# Minibinder edits against quinol monooxygenase YgiN

The target is quinol monooxygenase YgiN from Thermosporothrix.

Target sequence: MSYIITAYWKAKTGQEEAILNILRQFVPLSRKEEGCLEYRVHRSVRDPCLFFLYEKYVSADEYEAHVNSSHFERFVTQEAMPLLEHRERAFYETLDI

Starting binder: MIEVEVRLKRYKNKNGVWYAAEIEIYDKESNYPVLIDVAEFAKELEEAMKLLEELAKSALKRVGLDSEGNLKKVHRYVEKAKKEFKKIIKAEQ

Predicted structure:
Amino acid sequence: MSYIITAYWKAKTGQEEAILNILRQFVPLSRKEEGCLEYRVHRSVRDPCLFFLYEKYVSADEYEAHVNSSHFERFVTQEAMPLLEHRERAFYETLDI
Amino acid sequence: MIEVEVRLKRYKNKNGVWYAAEIEIYDKESNYPVLIDVAEFAKELEEAMKLLEELAKSALKRVGLDSEGNLKKVHRYVEKAKKEFKKIIKAEQ
């Protein structure tokens, strides 16, 4: 049963391009994780600082591996977080219907 | 029945020190304990908590968990955390 994360990243004013450049490096590495089934990034049509991330993993354990990865530490924790105003995550399971 | 946890994390990189104030909403009685996670980031602790309650309430509304009881619980836990984090702010001054 797949594990889904939705995330909203709100970049600080003027940092939206820096956040986009970080995502360009981070997302391909995340997609290479064996447990990552999908990783999609979207930007709001109304707010250029607002990004929506849709992530799908084999299980919650594989998401935890993603969060503990070296590329997560480098690109999310060390580089992105100080350029963000805030981040929200919500968690879902995929229904077989 | 939601549970609320508010945490402060202090980070350091080559560009200096910054703070993440984080609120997690979870249900210990379910197979999926974490329901939402909201974090705010800033160089100053008070700034990192400026919008935390508002953001958490908005996230609860998005997932249909914004009952009056849940919103009051979020308020209480954020206010408690602000009091606890004041000591850290004074130590930084």

Nothing here is measured at the bench: every structure and every effect on binding is a model's prediction.

## Mutant 1

Once alanine replaces Asn13 and histidine replaces Tyr32, predicted affinity is far lower. The binder's loop loses its hydrogen bond to the backbone of target Gln78, and His32 keeps tyrosine's contact with target Glu93 but not with Tyr3. The pose shifts, breaking the backbone pairing of binder Asp37 with target Arg89. The starting design remains the parent sequence.

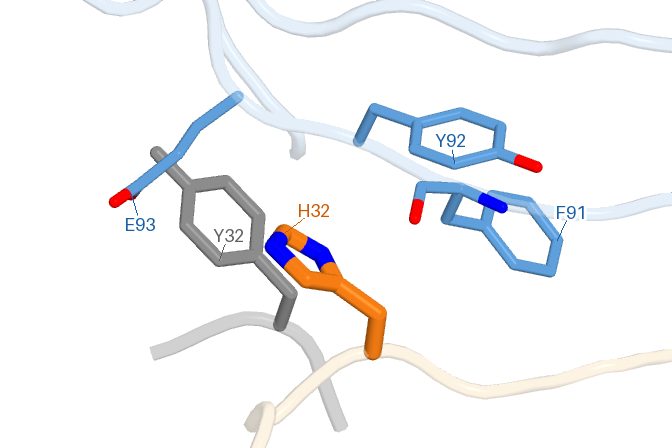
Histidine (new, orange) in place of Tyr32 (old, gray) near target Phe91, Tyr92 and Glu93 (blue), with the old binder laid onto the new pose. Dashes in these pictures mark polar contacts in a single prediction; the discussion ignores those that don't recur across predictions.

## Mutant 2

With phenylalanine in place of Trp18, leucine in place of Pro33 and isoleucine in place of Leu35, the binder is predicted to outperform the parent sequence. Phe18 still rests on target Met81 and Pro82 but leaves Thr77. Leu33 and Ile35 pack against target Phe91, and the binder's third strand shifts, pairing the backbone of Ile35 with target Arg89 and that of Asp37 with target Arg87. Removing proline, a poor strand former, may help this arrangement. All three edits carry forward.

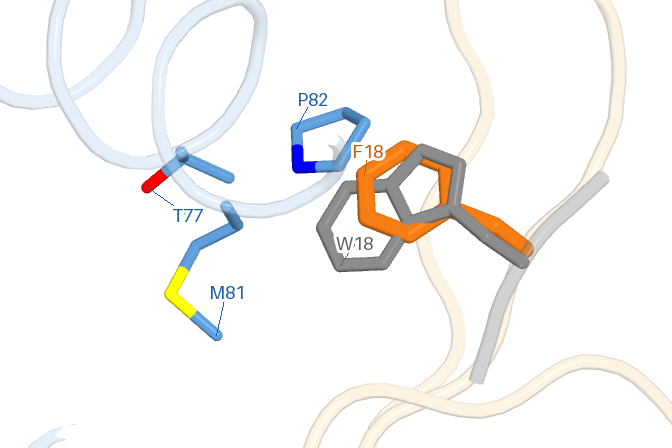
Phenylalanine in place of Trp18, with target Thr77, Met81 and Pro82.

## Mutant 3

If we introduce phenylalanine in place of Ala39 and aspartate in place of Glu53, the model shows tighter binding. Phe39 keeps alanine's backbone bond to target Glu85 and adds packing against Met81, Leu84, His86 and Arg87. Helix position 53 has no lasting target contact before or after, so the ring is the likelier contributor, though it is not tested alone. Binder Asn13 loses its hydrogen bond. Both edits join the parent sequence.

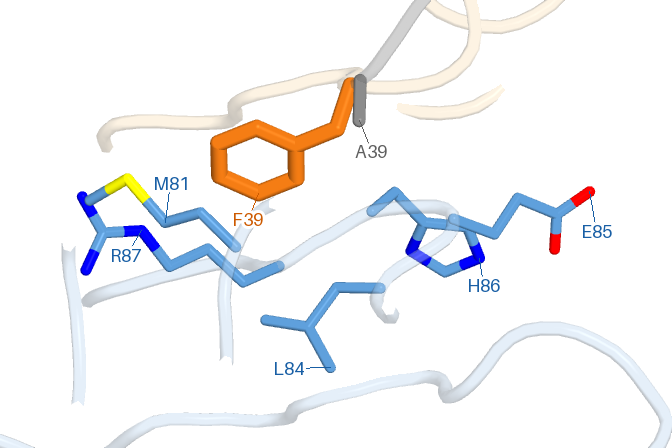
Phenylalanine in place of Ala39, with target Met81, Leu84, Glu85, His86 and Arg87.

## Mutant 4

Taken as a set, glutamine in place of Ile35, isoleucine in place of Val38 and threonine in place of Leu55 appear to disfavor modelled binding. Gln35 adds a hydrogen bond to target Arg89, and Ile38 reaches target His86, but the shorter Thr55 only grazes that histidine. Binder Lys9 also ends up near Arg89, a like charge. The new contacts may not repay these costs, and the parent sequence stays.

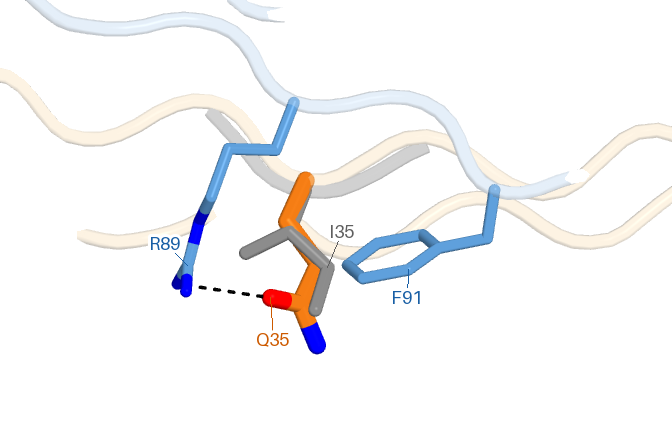
Glutamine in place of Ile35, with target Arg89 and Phe91.

## Mutant 5

All told, the variant with serine in place of Glu40 and methionine in place of Arg62 is predicted to bind about as well as the parent sequence. The edits remove salt bridges to target Lys12 and Glu88, respectively, while binder Asn13 regains its bond to target Gln78. These ion pairs seem dispensable, perhaps because water competes for them. Neither edit is kept.

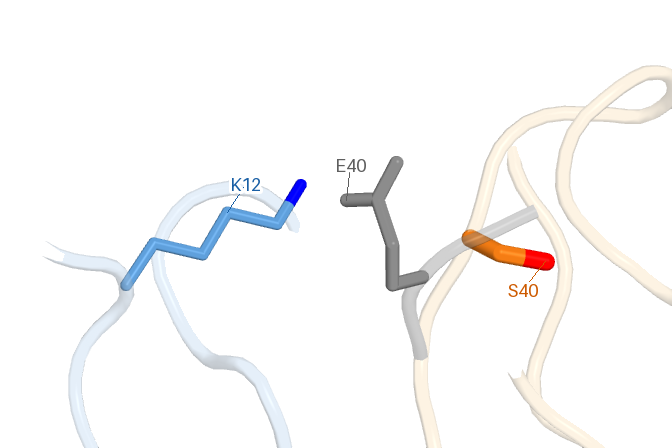
Serine in place of Glu40, with target Lys12.

## Mutant 6

Once tyrosine replaces Lys14 and tryptophan replaces Phe39, expected affinity is much lower. Loop position 14 had only brushed target Gln78. Trp39 retains just target Met81, losing the other packing and the backbone bond to Glu85, and binder Tyr11 and Phe18 come off Met81. The indole is probably too bulky for this site. The parent sequence is unchanged.

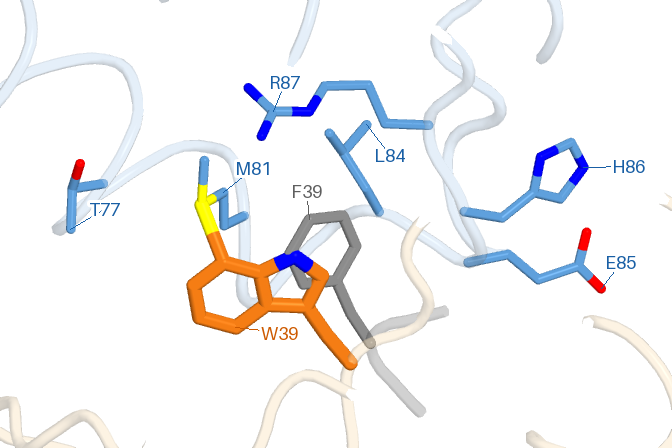
Tryptophan in place of Phe39, with target Thr77, Met81, Leu84, Glu85, His86 and Arg87.

## Mutant 7

With tyrosine in place of both Phe18 and Asp37, the binder underperforms the parent sequence in the model. Tyr18 keeps its packing and adds a hydrogen bond to the backbone of target Thr77. Tyr37 still touches target Arg87 and Arg89 but cannot form aspartate's salt bridges, and binder Glu22 loses its own to Arg89. Leaving these arginines without counter-charge is a plausible cost. The edits are dropped.

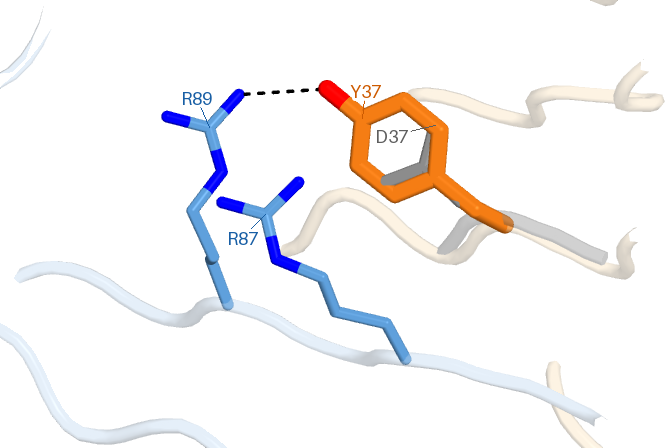
Tyrosine in place of Asp37, with target Arg87 and Arg89.

## Mutant 8

If we introduce tryptophan in place of Ile35 and serine in place of Phe39, we see far looser predicted binding. The model cannot place the binder reliably, so there are no new contacts to read. Serine is too small to reproduce the packing around target Met81, and tryptophan may crowd the strand near target Phe91. The parent sequence stands.

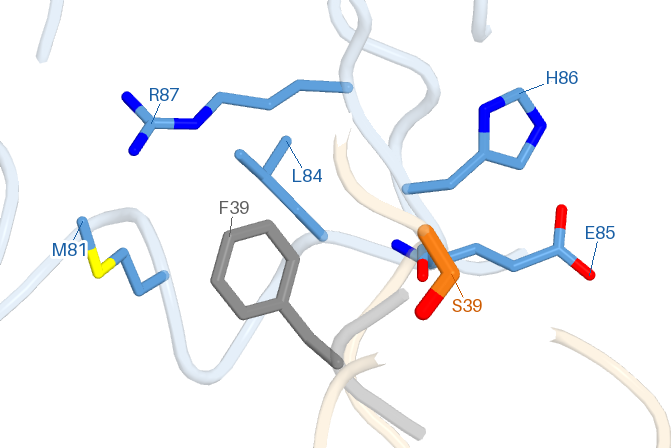
Serine in place of Phe39, laid onto the earlier design's pose, with target Met81, Leu84, Glu85, His86 and Arg87.

## Mutant 9

Taken together, leucine in place of both Phe18 and Phe39 and arginine in place of Glu40 appear to disfavor computed binding strongly. Again no trustworthy pose emerges. The edits remove the rings packed on target Met81 and put a positive charge where glutamate paired with target Lys12, but their effects cannot be separated. None is kept.

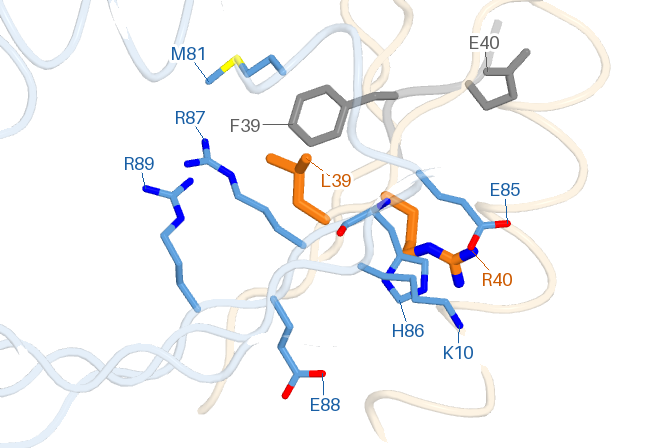
Leucine in place of Phe39 and arginine in place of Glu40, laid onto the earlier design's pose, with target Lys10, Met81, Glu85, His86, Arg87, Glu88 and Arg89.

## Mutant 10

All told, the variant with tyrosine in place of Phe18 and glutamate in place of Asp37 is expected to bind much like the parent sequence, which stays. Tyr18 again bonds to target Thr77, and Glu37 preserves the salt bridges to target Arg87 and Arg89. This mutant differs from mutant 7 only at position 37, suggesting that negative charge matters there more than exact length.

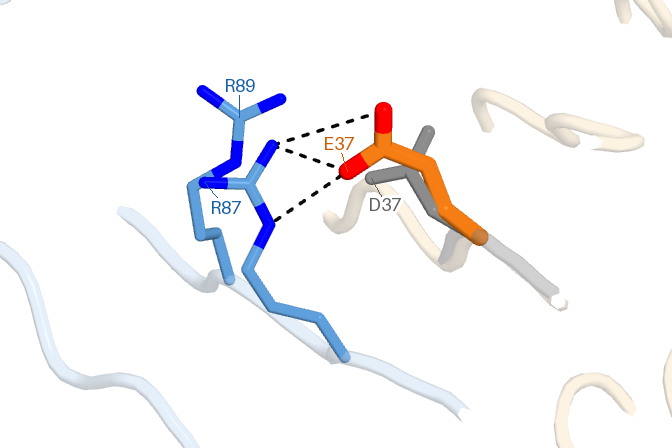
Glutamate in place of Asp37, with target Arg87 and Arg89.

## Mutant 11

Once glycine replaces Ile36 and arginine replaces Leu55, modelled affinity falls sharply. Gly36 gives up most of isoleucine's contact with target Glu88, while Arg55 still packs on target His86. Glycine may loosen the binder's pairing strand, and a charge may fit poorly where its helix meets the target. Both edits are discarded.

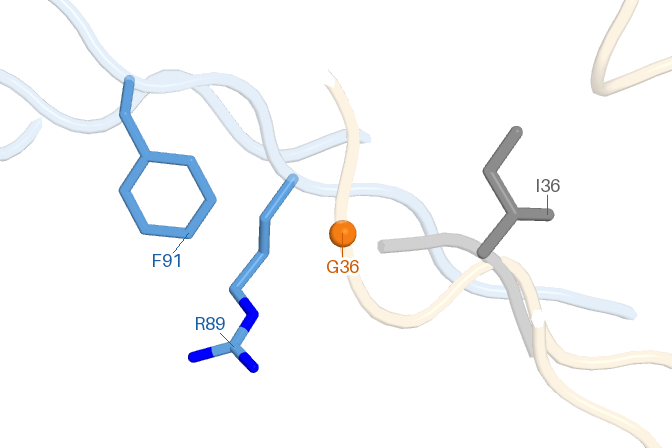
Glycine in place of Ile36, with target Arg89 and Phe91 and the old binder laid onto the new pose.

## Mutant 12

With alanine in place of the binder's Lys12 and leucine in place of Phe39, the design is predicted to fall short of the parent sequence. Ala12 keeps the hydrogen bond to target Gln78, which uses the binder's backbone. Leu39 holds target Met81, Leu84 and His86 but no longer packs on Arg87, suggesting that it fills the site less fully. Neither edit carries forward.

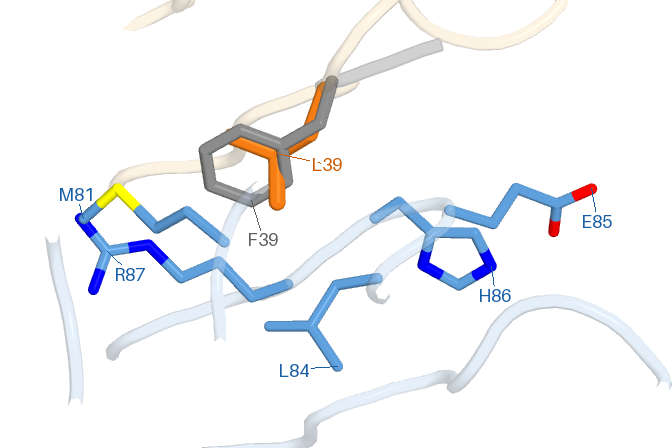
Leucine in place of Phe39, with target Met81, Leu84, Glu85, His86 and Arg87.

## Mutant 13

If we introduce phenylalanine in place of Glu40 and lysine in place of Glu47, computed binding tightens. Neither new side chain, on the third strand and first helix respectively, holds a steady target contact, and the salt bridge to target Lys12 disappears. Binder Asn13 recovers its bond to target Gln78, but it also does so in mutants 5 and 10, so the contacts do not explain the gain. This becomes the parent sequence.

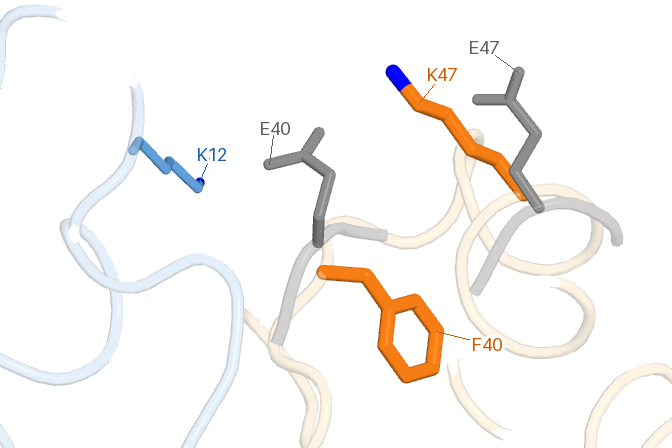
Phenylalanine in place of Glu40 and lysine in place of Glu47, with target Lys12.

## Mutant 14

Taken as a pair, valine in place of the binder's Lys12 and tryptophan in place of Leu33 appear roughly neutral for predicted binding. Val12 retains the backbone bond to target Gln78, and Trp33 lies against target Phe91 as leucine does. Both positions seem tolerant, and the parent sequence is retained.

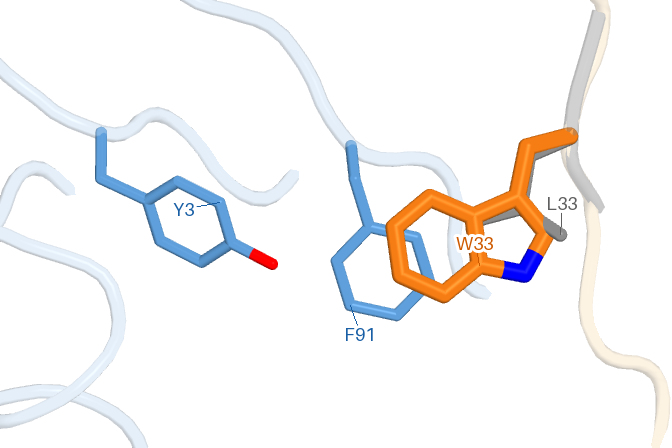
Tryptophan in place of Leu33, with target Tyr3 and Phe91.

## Mutant 15

All told, the variant with valine in place of Phe39 and methionine in place of Arg62 binds more weakly in the model. Val39 reaches target Met81 and Leu84 but not His86 or Arg87, and Met62 forfeits the salt bridge to target Glu88. Since Met62 is tolerated in mutant 5, the smaller side chain at 39 is the likelier cause. The edits are dropped.

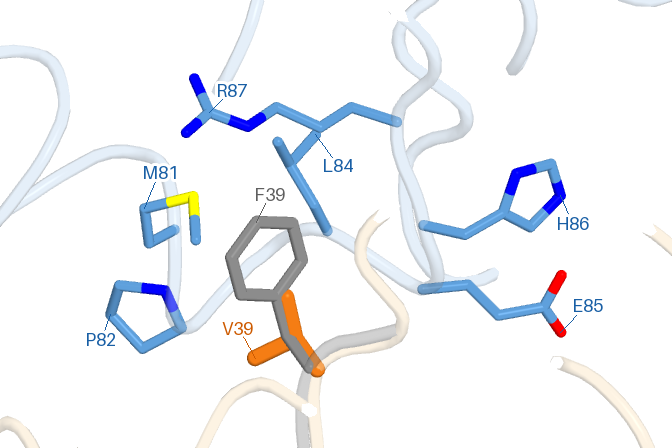
Valine in place of Phe39, with target Met81, Pro82, Leu84, Glu85, His86 and Arg87.

## Mutant 16

Once tyrosine replaces Phe18, isoleucine replaces Val34 and alanine replaces Val38, predicted affinity is far lower. Tyr18 behaves as before. Ile34 trades packing on target Glu88 for a backbone bond to Phe91, and Ala38 bonds to the backbone of target Arg87. These bonds hint at altered strand pairing, but do not clearly account for so large a loss. The parent sequence stays.

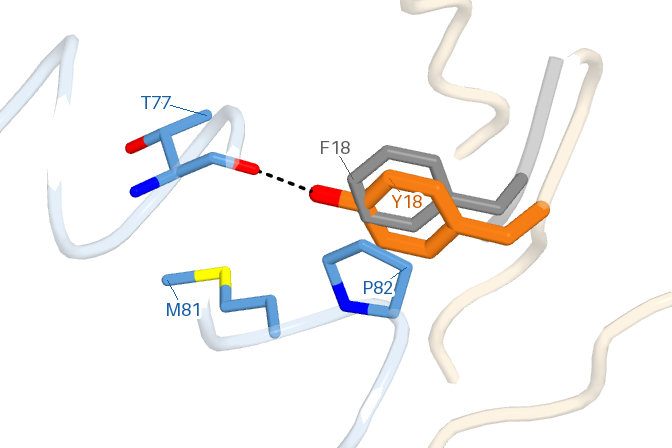
Tyrosine in place of Phe18, with target Thr77, Met81 and Pro82.

## Mutant 17

With aspartate in place of Tyr11, asparagine in place of Ile35 and threonine in place of Asp37, the binder is expected to underperform the parent sequence. Asp11, on the first strand, loses target Met81 and sits near the like-charged target Glu73. Asn35 adds a hydrogen bond to target Arg89, but Thr37 gives up the salt bridges to Arg87 and Arg89. Lost packing and poorer charge matching probably outweigh the new bond. None of the edits is kept.

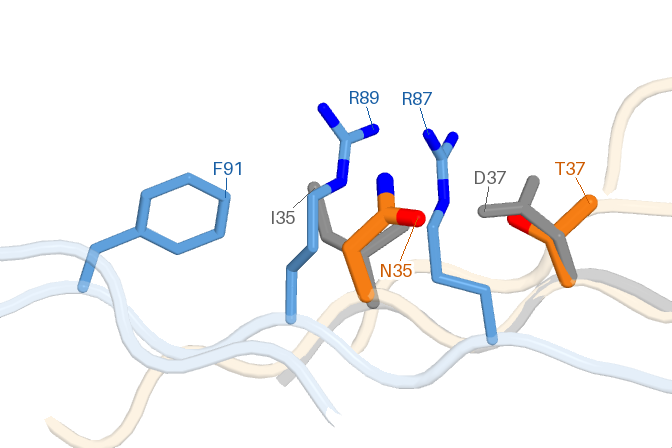
Asparagine in place of Ile35 and threonine in place of Asp37, with target Arg87, Arg89 and Phe91.

## What the target wants

Mutant 13, combining the edits of mutants 2, 3 and 13, is the best design overall. It is predicted to bind far better than the start, with a confidently modelled interface.

Final binder: MIEVEVRLKRYKNKNGVFYAAEIEIYDKESNYLVIIDVFFFAKELEKAMKLLDELAKSALKRVGLDSEGNLKKVHRYVEKAKKEFKKIIKAEQ

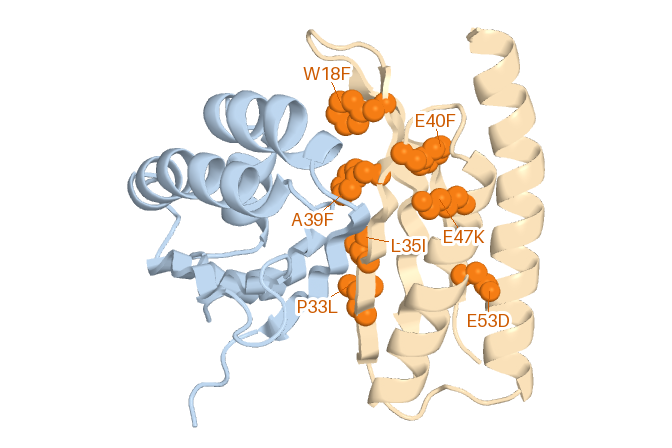
The final complex, with the target pale blue, the binder pale orange and the side chains that differ from the start as orange spheres.

The predictions favor a binder strand that pairs, through positions 35, 37 and 39, with the backbone of target Arg89, Arg87 and Glu85. Phenylalanine suits position 39, against target Met81, Leu84, His86 and Arg87, and an acid suits position 37, between the target's arginines. They also favor aromatics at binder positions 11 and 18 over the target's Met81 helix, hydrophobic side chains at 33 and 35 against target Phe91, and leucine at 55 against target His86. The salt bridges from binder positions 40 and 62 look optional.

The models lean against larger or smaller residues at 39, a neutral residue at 37, glycine at 36, polar residues at 35 or 55 and an acid at 11. Because the edits come in groups, most of these preferences remain inferences.